Designing an antibody Fv against a DUF5640 domain-containing protein

The target is a DUF5640 domain-containing protein, possibly just one domain of it. Its site combines helix, strand and loop residues, with aromatic and basic side chains among them.

Target sequence: MKQFYLLAIVATLITACDGLKAIPSEKKSYIGTWQGEYMAITITSDAKINYKYKKDTVSKTIQAPIFEFIGNDFKVSVSGLNTVFVVSKVPYFEDGVWKMVIDDQLVIRKNALYL

Starting Fv: VH: QVQLVQSGAEVKKPGASVKVSCKASGYDFTYDPISWVRQAPGQGLEWMGWILPSDGQTNYAQKLQGRVTMTTDTSTSTAYMELRSLRSDDTAVYYCARGTPDIPFLADLWGRGTLVTVSS VL: DIQMTQSPSSVSASVGDRVTITCRASQGIDKELAWYQQKPGKAPKLLIYAASTLESGVPSRFSGSGSGTDFTLTISSLQPEDFATYYCQQFSSIRLTFGGGTKVEIK

Computed backbone of the complex, before any changes:
Amino acid sequence: MKQFYLLAIVATLITACDGLKAIPSEKKSYIGTWQGEYMAITITSDAKINYKYKKDTVSKTIQAPIFEFIGNDFKVSVSGLNTVFVVSKVPYFEDGVWKMVIDDQLVIRKNALYL
Amino acid sequence: QVQLVQSGAEVKKPGASVKVSCKASGYDFTYDPISWVRQAPGQGLEWMGWILPSDGQTNYAQKLQGRVTMTTDTSTSTAYMELRSLRSDDTAVYYCARGTPDIPFLADLWGRGTLVTVSS
Amino acid sequence: DIQMTQSPSSVSASVGDRVTITCRASQGIDKELAWYQQKPGKAPKLLIYAASTLESGVPSRFSGSGSGTDFTLTISSLQPEDFATYYCQQFSSIRLTFGGGTKVEIK
């Protein structure tokens, strides 16, 4: 769905256009580099993402600030279009590693030794 | 200032229990595992277990299964280690130590230790 | 559980000597090994993590090496303040284990 209500959304998003300067304290567990089968996403403490997706011949790269969290999910804006990353399972610790489910992929947080 | 402050020394009789506290200050301890490590007089370090404050998950050393309980109180940023059915060979200094966000089991911050003496 | 075997259990050395301490894991742990220093009456202090990375503030005379099962800690020129006991620790498993320790005594 193309959203060419950008002028109205821009007026509604003026407070969100400042973007997040930092990850909220209750979302601190999201920070890190997360690796799944088809994607990797780095979420920084200053609320920016570096996302890479590669499956078969399809590849995508997004580098963008997070401008809001919507429940467990978060929204970025790339070239005037909003992209929502759906977090269906928030970060949890299992078998010695942090995991989450984002965009229907199980991802594992890489520790500093393996970055 | 970032620190782990432990409760004071204790003297116990065999068969009793002890509960040592470890208060985190100067940082958010919620997502960093807290390890408990003990050291008998003149002996080496023995890992007892860890607890993750965010969900209460624990993992205990095999030797101590059934005798140890680790808990946290996130409202006071305090971790607890309870050791039951004490024996004389449980006499030791008991340390708490924090893992880092990047390497959860690397102990970069230690409490000063709590001496627990078990004597008949 | 992963057993960590340290050797020697003690060493007497003079100021300026090169001291080497070894640690062996009962199974492969990649580079998931740390070294701690403990002085009498004090809590342990992290020296080295990831087998070879010096913690901030640790003098460059300390070095670590190894991967897999065999690891070493080296003090290139022993100083009086290095009198302590040294422990290796694996963090490859969710059940952590320490080596038995190596006491470094100054002659």
């Amino acid at each position: 769905m193309k959203q060419f209500y950008l002028l109205a959304i821009v007026a509604t998003l003026i407070t969100a256009c400042d973007g997040l300067k930092a990850i909220p304290s209750e979302k601190k567990s999201y920070i890190g580099t997360w690796q799944g089968e088809y994607m990797a996403i780095t979420i920084t403490s200053d609320a920016k993402i570096n996302y890479k997706y590669k499956k078969d011949t399809v590849s995508k790269t997004i580098q963008a600030p997070i401008f809001e969290f919507i429940g467990n999910d978060f929204k970025v804006s790339v070239s005037g279009l909003n992209t929502v990353f759906v977090v269906s399972k928030v970060p949890y610790f299992e078998d010695g590693v942090w995991k989450m489910v984002i965009d229907d992929q199980l991802v594992i947080r890489k520790n500093a030794l393996y970055l | 200032q970032v620190q782990l402050v432990q409760s004071g020394a204790e003297v116990k009789k065999p068969g009793a229990s002890v509960k040592v506290s470890c208060k985190a200050s100067g940082y958010d301890f919620t997502y960093d595992p807290i390890s408990w490590v003990r050291q008998a007089p003149g002996q080496g370090l023995e890992w007892m277990g860890w607890i993750l404050p965010s969900d209460g998950q624990t993992n205990y050393a095999q030797k101590l299964q059934g005798r140890v309980t680790m808990t946290t109180d996130t409202s006071t940023s305090t971790a607890y280690m309870e050791l039951r059915s004490l024996r004389s060979d449980d006499t030791a200094v008991y340390y708490c130590a924090r893992g880092t966000p990047d390497i959860p089991f690397l102990a970069d911050l230690w409490g000063r230790g709590t001496l627990v003496t078990v004597s008949s | 559980d992963i057993q960590m075997t340290q050797s020697p259990s003690s060493v007497s050395a003079s100021v300026g000597d090169r001291v080497t301490i070894t640690c062996r894991a009962s199974q492969g742990i990649d580079k998931e090994l740390a070294w701690y220093q403990q002085k009498p009456g004090k809590a342990p202090k992290l020296l080295i993590y990831a087998a070879s990375t010096l913690e901030s503030g640790v003098p460059s005379r300390f070095s670590g090496s190894g991967s897999g099962t065999d690891f070493t800690l080296t003090i290139s020129s022993l100083q009086p303040e290095d009198f302590a006991t040294y422990y290796c620790q694996q963090f490859s498993s969710i059940r952590l284990t320490f080596g038995g320790g190596t006491k470094v005594e100054i002659k």

Numbering runs sequentially along each chain and follows no antibody scheme. At the start, the heavy chain covers target Lys28, Ser29, Phe93, Trp98 and Arg109, while the light chain meets target Leu113 and Tyr114. All structures and outcomes here are computed, so treat them as plausible but untested. Each mutant is built on, and compared with, the best design so far, called the working design.

1. Swap in light-chain p.Glu32Tyr and the Fv ends up a weaker predicted binder. Glu32, in CDR-L1, lies against target Leu113 and Tyr114 and hydrogen-bonds to the latter. The mutant has no reliable pose, so we cannot see what the tyrosine does, but it may fit poorly in these surroundings.

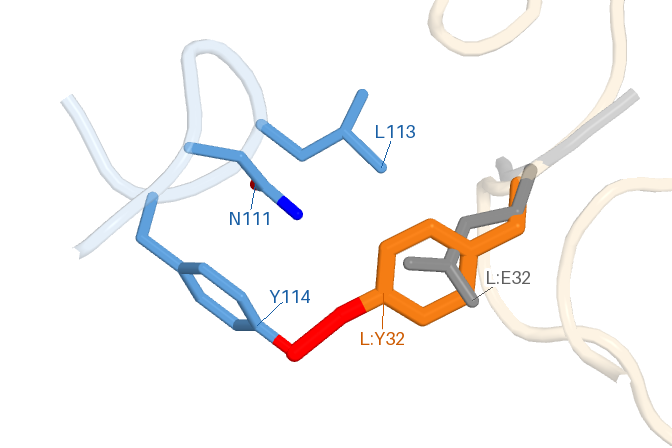
Light-chain p.Glu32Tyr near target Asn111, Leu113 and Tyr114, with the old side chain gray, the new one orange and target residues blue. Each close-up shows one of several predicted models, with close polar atoms joined by dashes; the text goes by what most predictions agree on, which may be fewer bonds.

2. If we introduce heavy-chain p.Asp28Tyr, the model predicts looser binding. Asp28, in CDR-H1, forms a salt bridge with target Lys28. No trustworthy pose emerges, but a neutral tyrosine cannot replace that charge pairing, which is the likely cost.

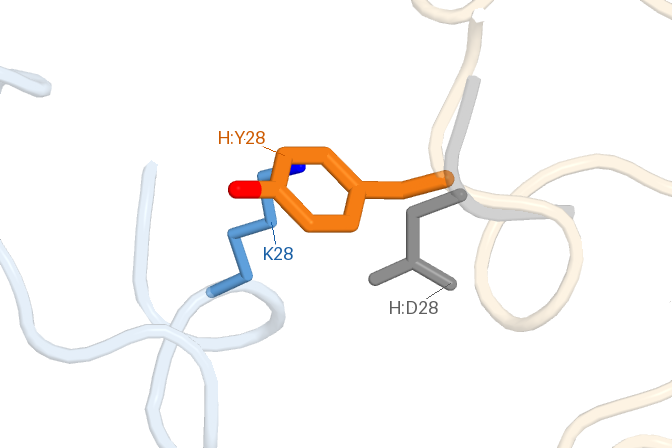
Heavy-chain p.Asp28Tyr near target Lys28, overlaid on the earlier pose.

3. Relative to the working design, heavy-chain p.Gln57Leu + p.Ile103Tyr + p.Pro104Gly is predicted to disfavor complex formation. Gln57, in CDR-H2, hydrogen-bonds to the backbone of target Phe93, while Ile103 and Pro104, in CDR-H3, touch target Leu113 and Phe93 respectively. Leucine cannot make that bond, tyrosine adds bulk and glycine loosens a loop. With the pose uncertain, any could be responsible.

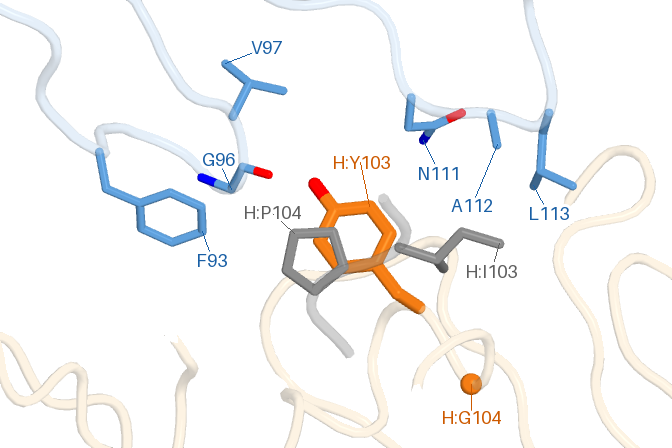
Heavy-chain p.Ile103Tyr + p.Pro104Gly near target Phe93, Ala112 and Leu113, overlaid on the earlier pose.

4. After heavy-chain p.Tyr31Trp + p.Phe105Gln + light-chain p.Glu32Phe, the predicted affinity is lower. Tyr31 rests on target Ser29 and Trp98, and Phe105 on target Phe93 and Gly96. The mutant cannot be placed dependably. Putting a polar amide beside Phe93 could hurt, as could losing Glu32's hydrogen bond, but the effects cannot be separated.

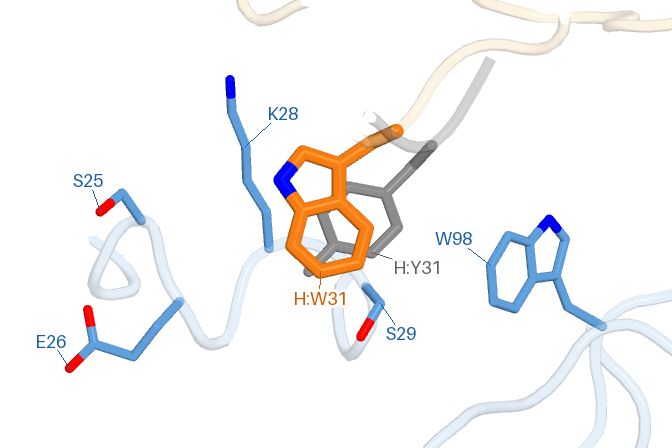
Heavy-chain p.Tyr31Trp near target Lys28, Ser29 and Trp98, overlaid on the earlier pose.

5. Next is heavy-chain p.Phe105Val. Predicted verdict: neutral. Valine still reaches target Phe93 but misses Gly96, and the pose shifts. Heavy-chain Tyr31 gains contacts with target Lys28 and Trp98, and heavy-chain Asp32 forms a salt bridge with target Arg109. In exchange, the Gln57 hydrogen bond and some packing on target Leu113 disappear. These changes may cancel out, and the working design stays as it is.

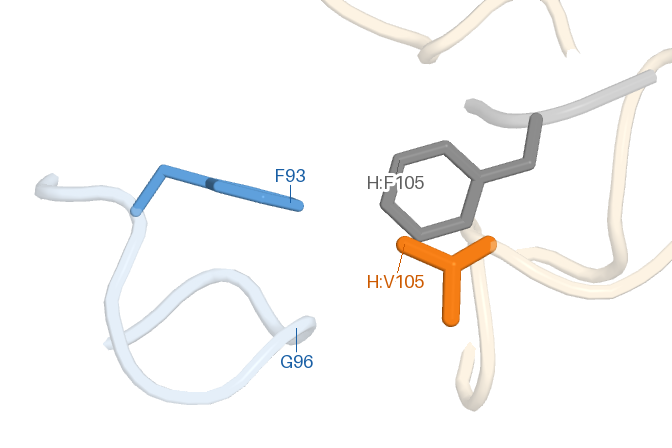
Heavy-chain p.Phe105Val beside target Phe93 and Gly96.

6. Relative to the working design, heavy-chain p.Trp50Gly makes the modelled interaction weaker. Trp50, in CDR-H2, sits against target Phe93. The mutant's pose is unresolved, but deleting the whole side chain probably removes a wall of the hydrophobic pocket around that ring.

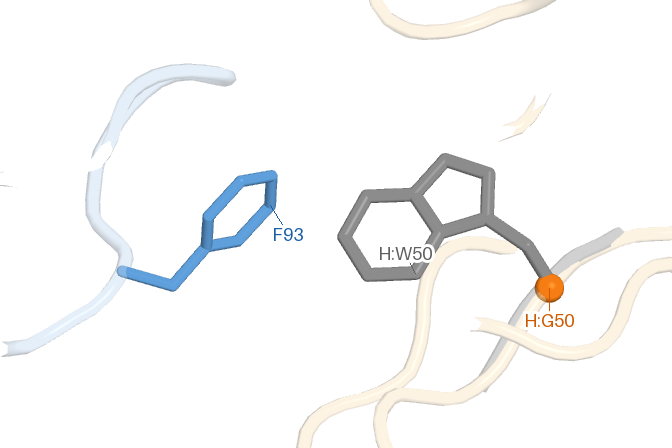
Heavy-chain p.Trp50Gly near target Phe93, overlaid on the earlier pose.

7. Swap in heavy-chain p.Tyr31Trp + p.Pro101Arg + light-chain p.Asp30Phe and the Fv is expected to bind much like the working design. Trp31 keeps the contacts with target Ser29 and Trp98. Arg101 retains proline's backbone hydrogen bond to target Arg109, packs against Ser29 and Arg109, and bonds to the target backbone at Lys28 and Ile31. However, it also puts positive charge near Arg109, which may offset those additions. Phe30 trades a hydrogen bond to target Tyr114 for packing, and heavy-chain Ile103 leaves target Leu113. Nothing is carried forward.

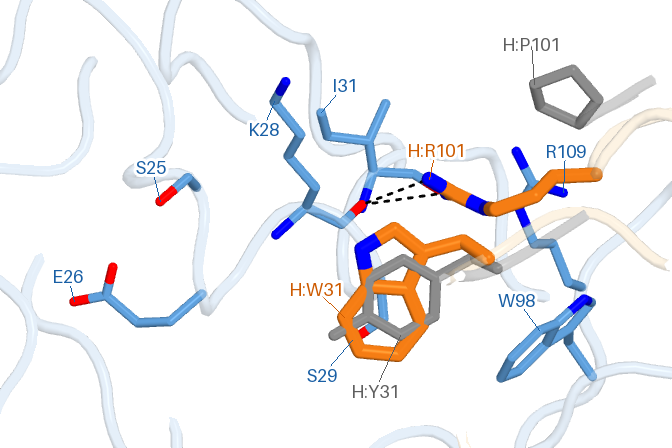
Heavy-chain p.Tyr31Trp + p.Pro101Arg among target Lys28, Ser29, Ile31, Trp98 and Arg109.

8. If we introduce heavy-chain p.Trp50Met + light-chain p.Asp30Phe + p.Glu32Ile, we can expect looser binding. There is no convincing pose to inspect. Both light-chain side chains that hydrogen-bond to target Tyr114 become nonpolar, and methionine offers target Phe93 less surface than tryptophan does. Either could matter.

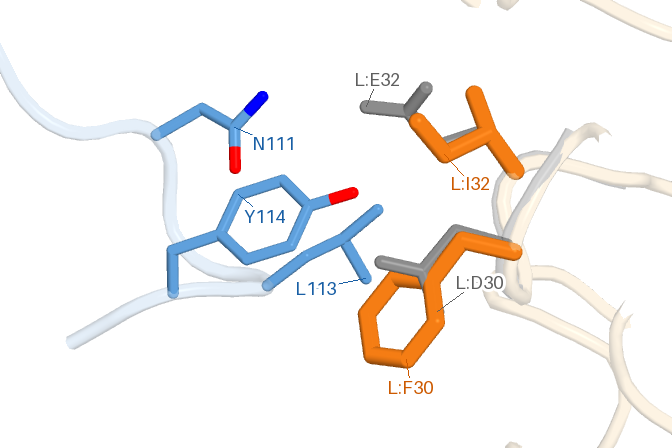
Light-chain p.Asp30Phe + p.Glu32Ile near target Leu113 and Tyr114, overlaid on the earlier pose.

9. Relative to the working design, heavy-chain p.Ile103Leu + light-chain p.Ile94Thr is predicted to favor complex formation. Leu103 contacts target Asn111 and Ala112 where isoleucine touched Leu113. In CDR-L3, Ile94 only grazes target Asp95 and Gly96, whereas Thr94 settles against Asp95. Heavy-chain Pro101 exchanges its hydrogen bond to target Arg109 for packing. Leucine's different branching may fit better, or a small polar threonine may suit an acidic neighbor. Both substitutions enter the working design.

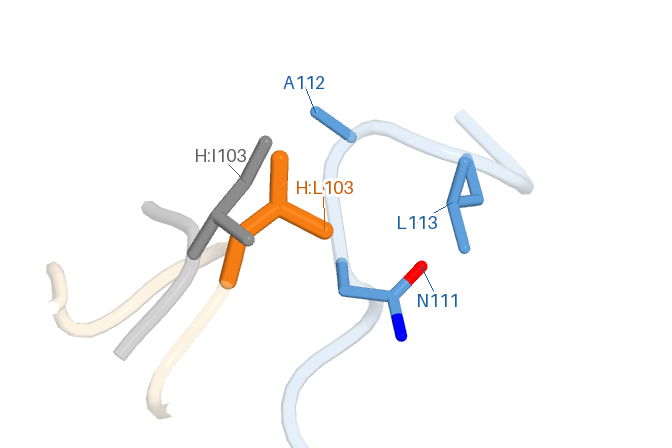
Heavy-chain p.Ile103Leu beside target Asn111, Ala112 and Leu113.

10. After heavy-chain p.Tyr31Phe + light-chain p.Ser92Asp, the computed affinity is much lower. Phenylalanine keeps the ring that lies on target Ser29 and Trp98 but lacks the hydroxyl. Ser92 has no consistent target contact, and aspartate adds a charge there. The old contacts do not explain so large a drop, and the new pose is unreliable.

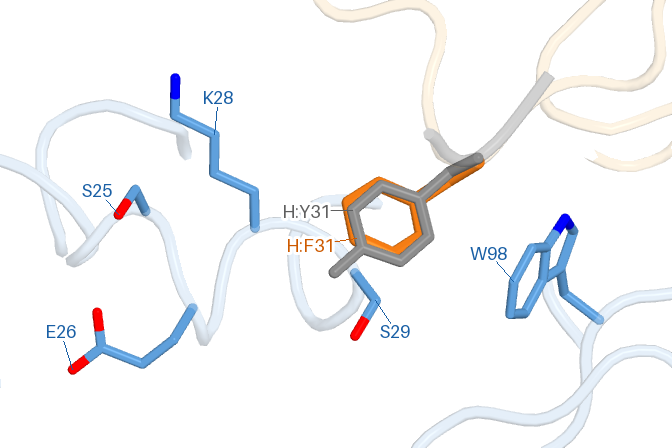
Heavy-chain p.Tyr31Phe near target Lys28, Ser29 and Trp98.

11. Next is heavy-chain p.Gln57Lys. Predicted verdict: a large loss. Glutamine's neutral amide bonds to the backbone of target Phe93. Lysine is longer, charged and only a donor, so it may be unable to reproduce that geometry, though no credible pose is available to check.

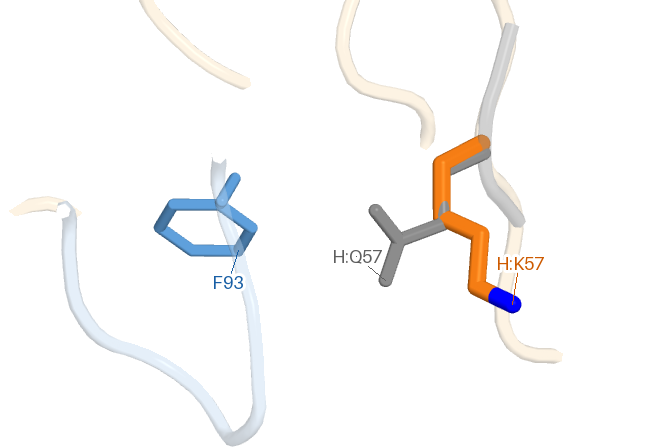
Heavy-chain p.Gln57Lys near target Phe93, overlaid on the earlier pose.

12. Relative to the working design, heavy-chain p.Tyr31Phe + p.Gln57Phe makes the predicted interaction far weaker. The pose is again undetermined. Phe57 has no side-chain group to bond with the backbone of target Phe93, and Phe31 loses the hydroxyl near target Ser29 and Trp98. Both mutants carrying Phe31 fare very badly, but neither isolates it.

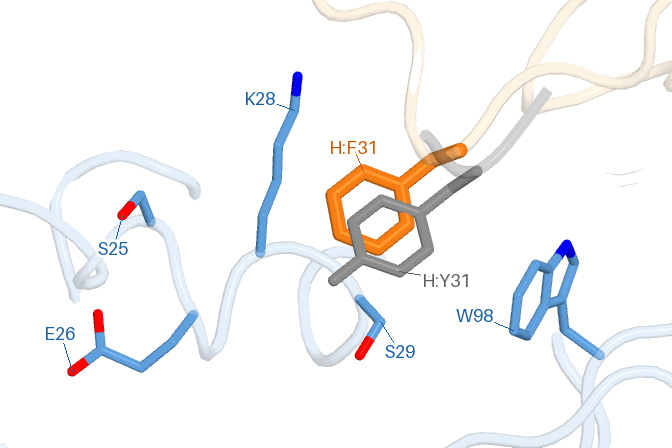
Heavy-chain p.Tyr31Phe near target Ser29 and Trp98, overlaid on the earlier pose.

13. Swap in heavy-chain p.Pro33Phe + p.Pro101Met + light-chain p.Glu32Tyr and the Fv ends up a stronger predicted binder. Pro33 hardly reaches target Phe93, while Phe33 packs against both Phe93 and Trp98. Pro101 touches only target Arg109. Met101 adds Ser29 and Trp98, plus a backbone hydrogen bond to Trp98, without bringing arginine's charge. Glu32 by now touches only target Leu113, and Tyr32 restores packing and hydrogen bonding to Tyr114. Heavy-chain Asp28 gains a backbone bond to target Lys28, while heavy-chain Leu103, Pro104 and Phe105 each give up a contact. Since Tyr32 alone is unfavorable in mutant 1, the heavy-chain pair may supply the gain, though the background also differs. All three are kept.

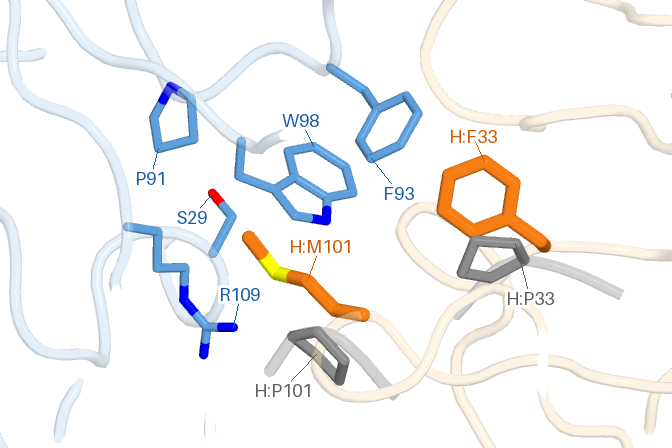
Heavy-chain p.Pro33Phe + p.Pro101Met among target Ser29, Phe93, Trp98 and Arg109.

14. If we introduce light-chain p.Tyr32Asp, the model predicts tighter binding. Aspartate gives up tyrosine's packing on target Leu113 and Tyr114 but keeps a hydrogen bond to Tyr114. Light-chain Lys31 now bonds to that residue through the backbone, and light-chain Ala50 packs against it. The shorter side chain plausibly lets Tyr114 nestle closer. This substitution is kept.

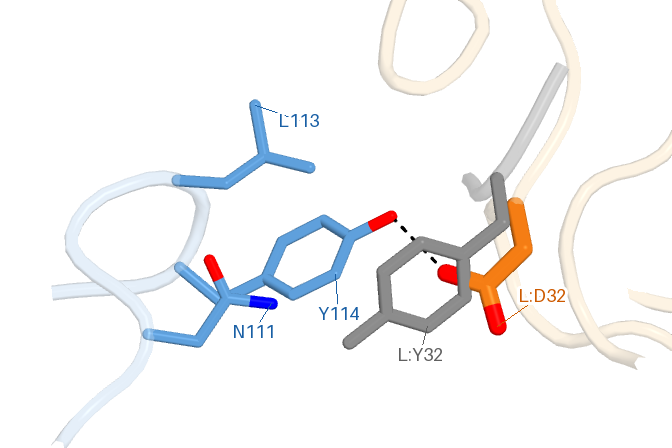
Light-chain p.Tyr32Asp beside target Asn111, Leu113 and Tyr114.

Mutant 14 is the best design overall, with a confidently modelled interface and far better predicted binding than the start. It carries heavy-chain p.Pro33Phe + p.Ile103Leu + p.Pro101Met and light-chain p.Glu32Asp + p.Ile94Thr.

Final Fv: VH: QVQLVQSGAEVKKPGASVKVSCKASGYDFTYDFISWVRQAPGQGLEWMGWILPSDGQTNYAQKLQGRVTMTTDTSTSTAYMELRSLRSDDTAVYYCARGTMDLPFLADLWGRGTLVTVSS VL: DIQMTQSPSSVSASVGDRVTITCRASQGIDKDLAWYQQKPGKAPKLLIYAASTLESGVPSRFSGSGSGTDFTLTISSLQPEDFATYYCQQFSSTRLTFGGGTKVEIK

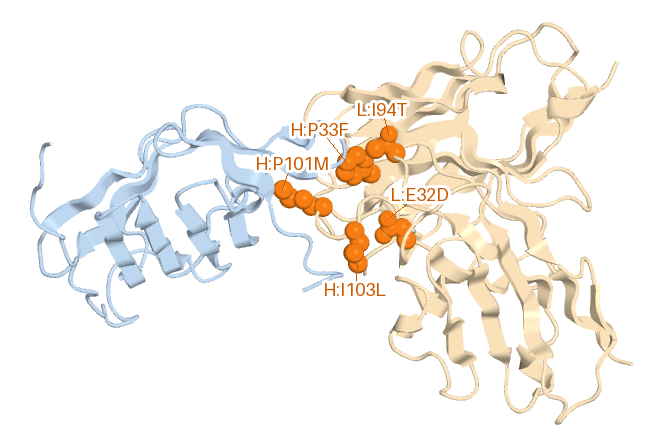
The final complex, with the target pale blue, the Fv pale orange and side chains that differ from the start as orange spheres.

So what does this target want? The predictions favor a hydrophobic cradle for target Phe93 and Trp98, built from heavy-chain Tyr31, Phe33, Trp50, Leu52, Met101 and Phe105, with valine tolerated at 105 in the starting background. Around it they favor heavy-chain Gln57 bonding to the Phe93 backbone, and acidic heavy-chain Asp28 and Asp102 paired with target Lys28 and Arg109. Target Leu113 takes nonpolar packing from heavy-chain Leu103 and light-chain Tyr49 and Phe91, while target Tyr114 appears to prefer a short hydrogen-bonding partner at light-chain 32.

They argue against stripping away heavy-chain Trp50, neutralizing heavy-chain Asp28 with tyrosine, or putting lysine at heavy-chain 57. On less direct evidence, they also discourage phenylalanine at heavy-chain 31 and bulky or purely nonpolar side chains at light-chain 32.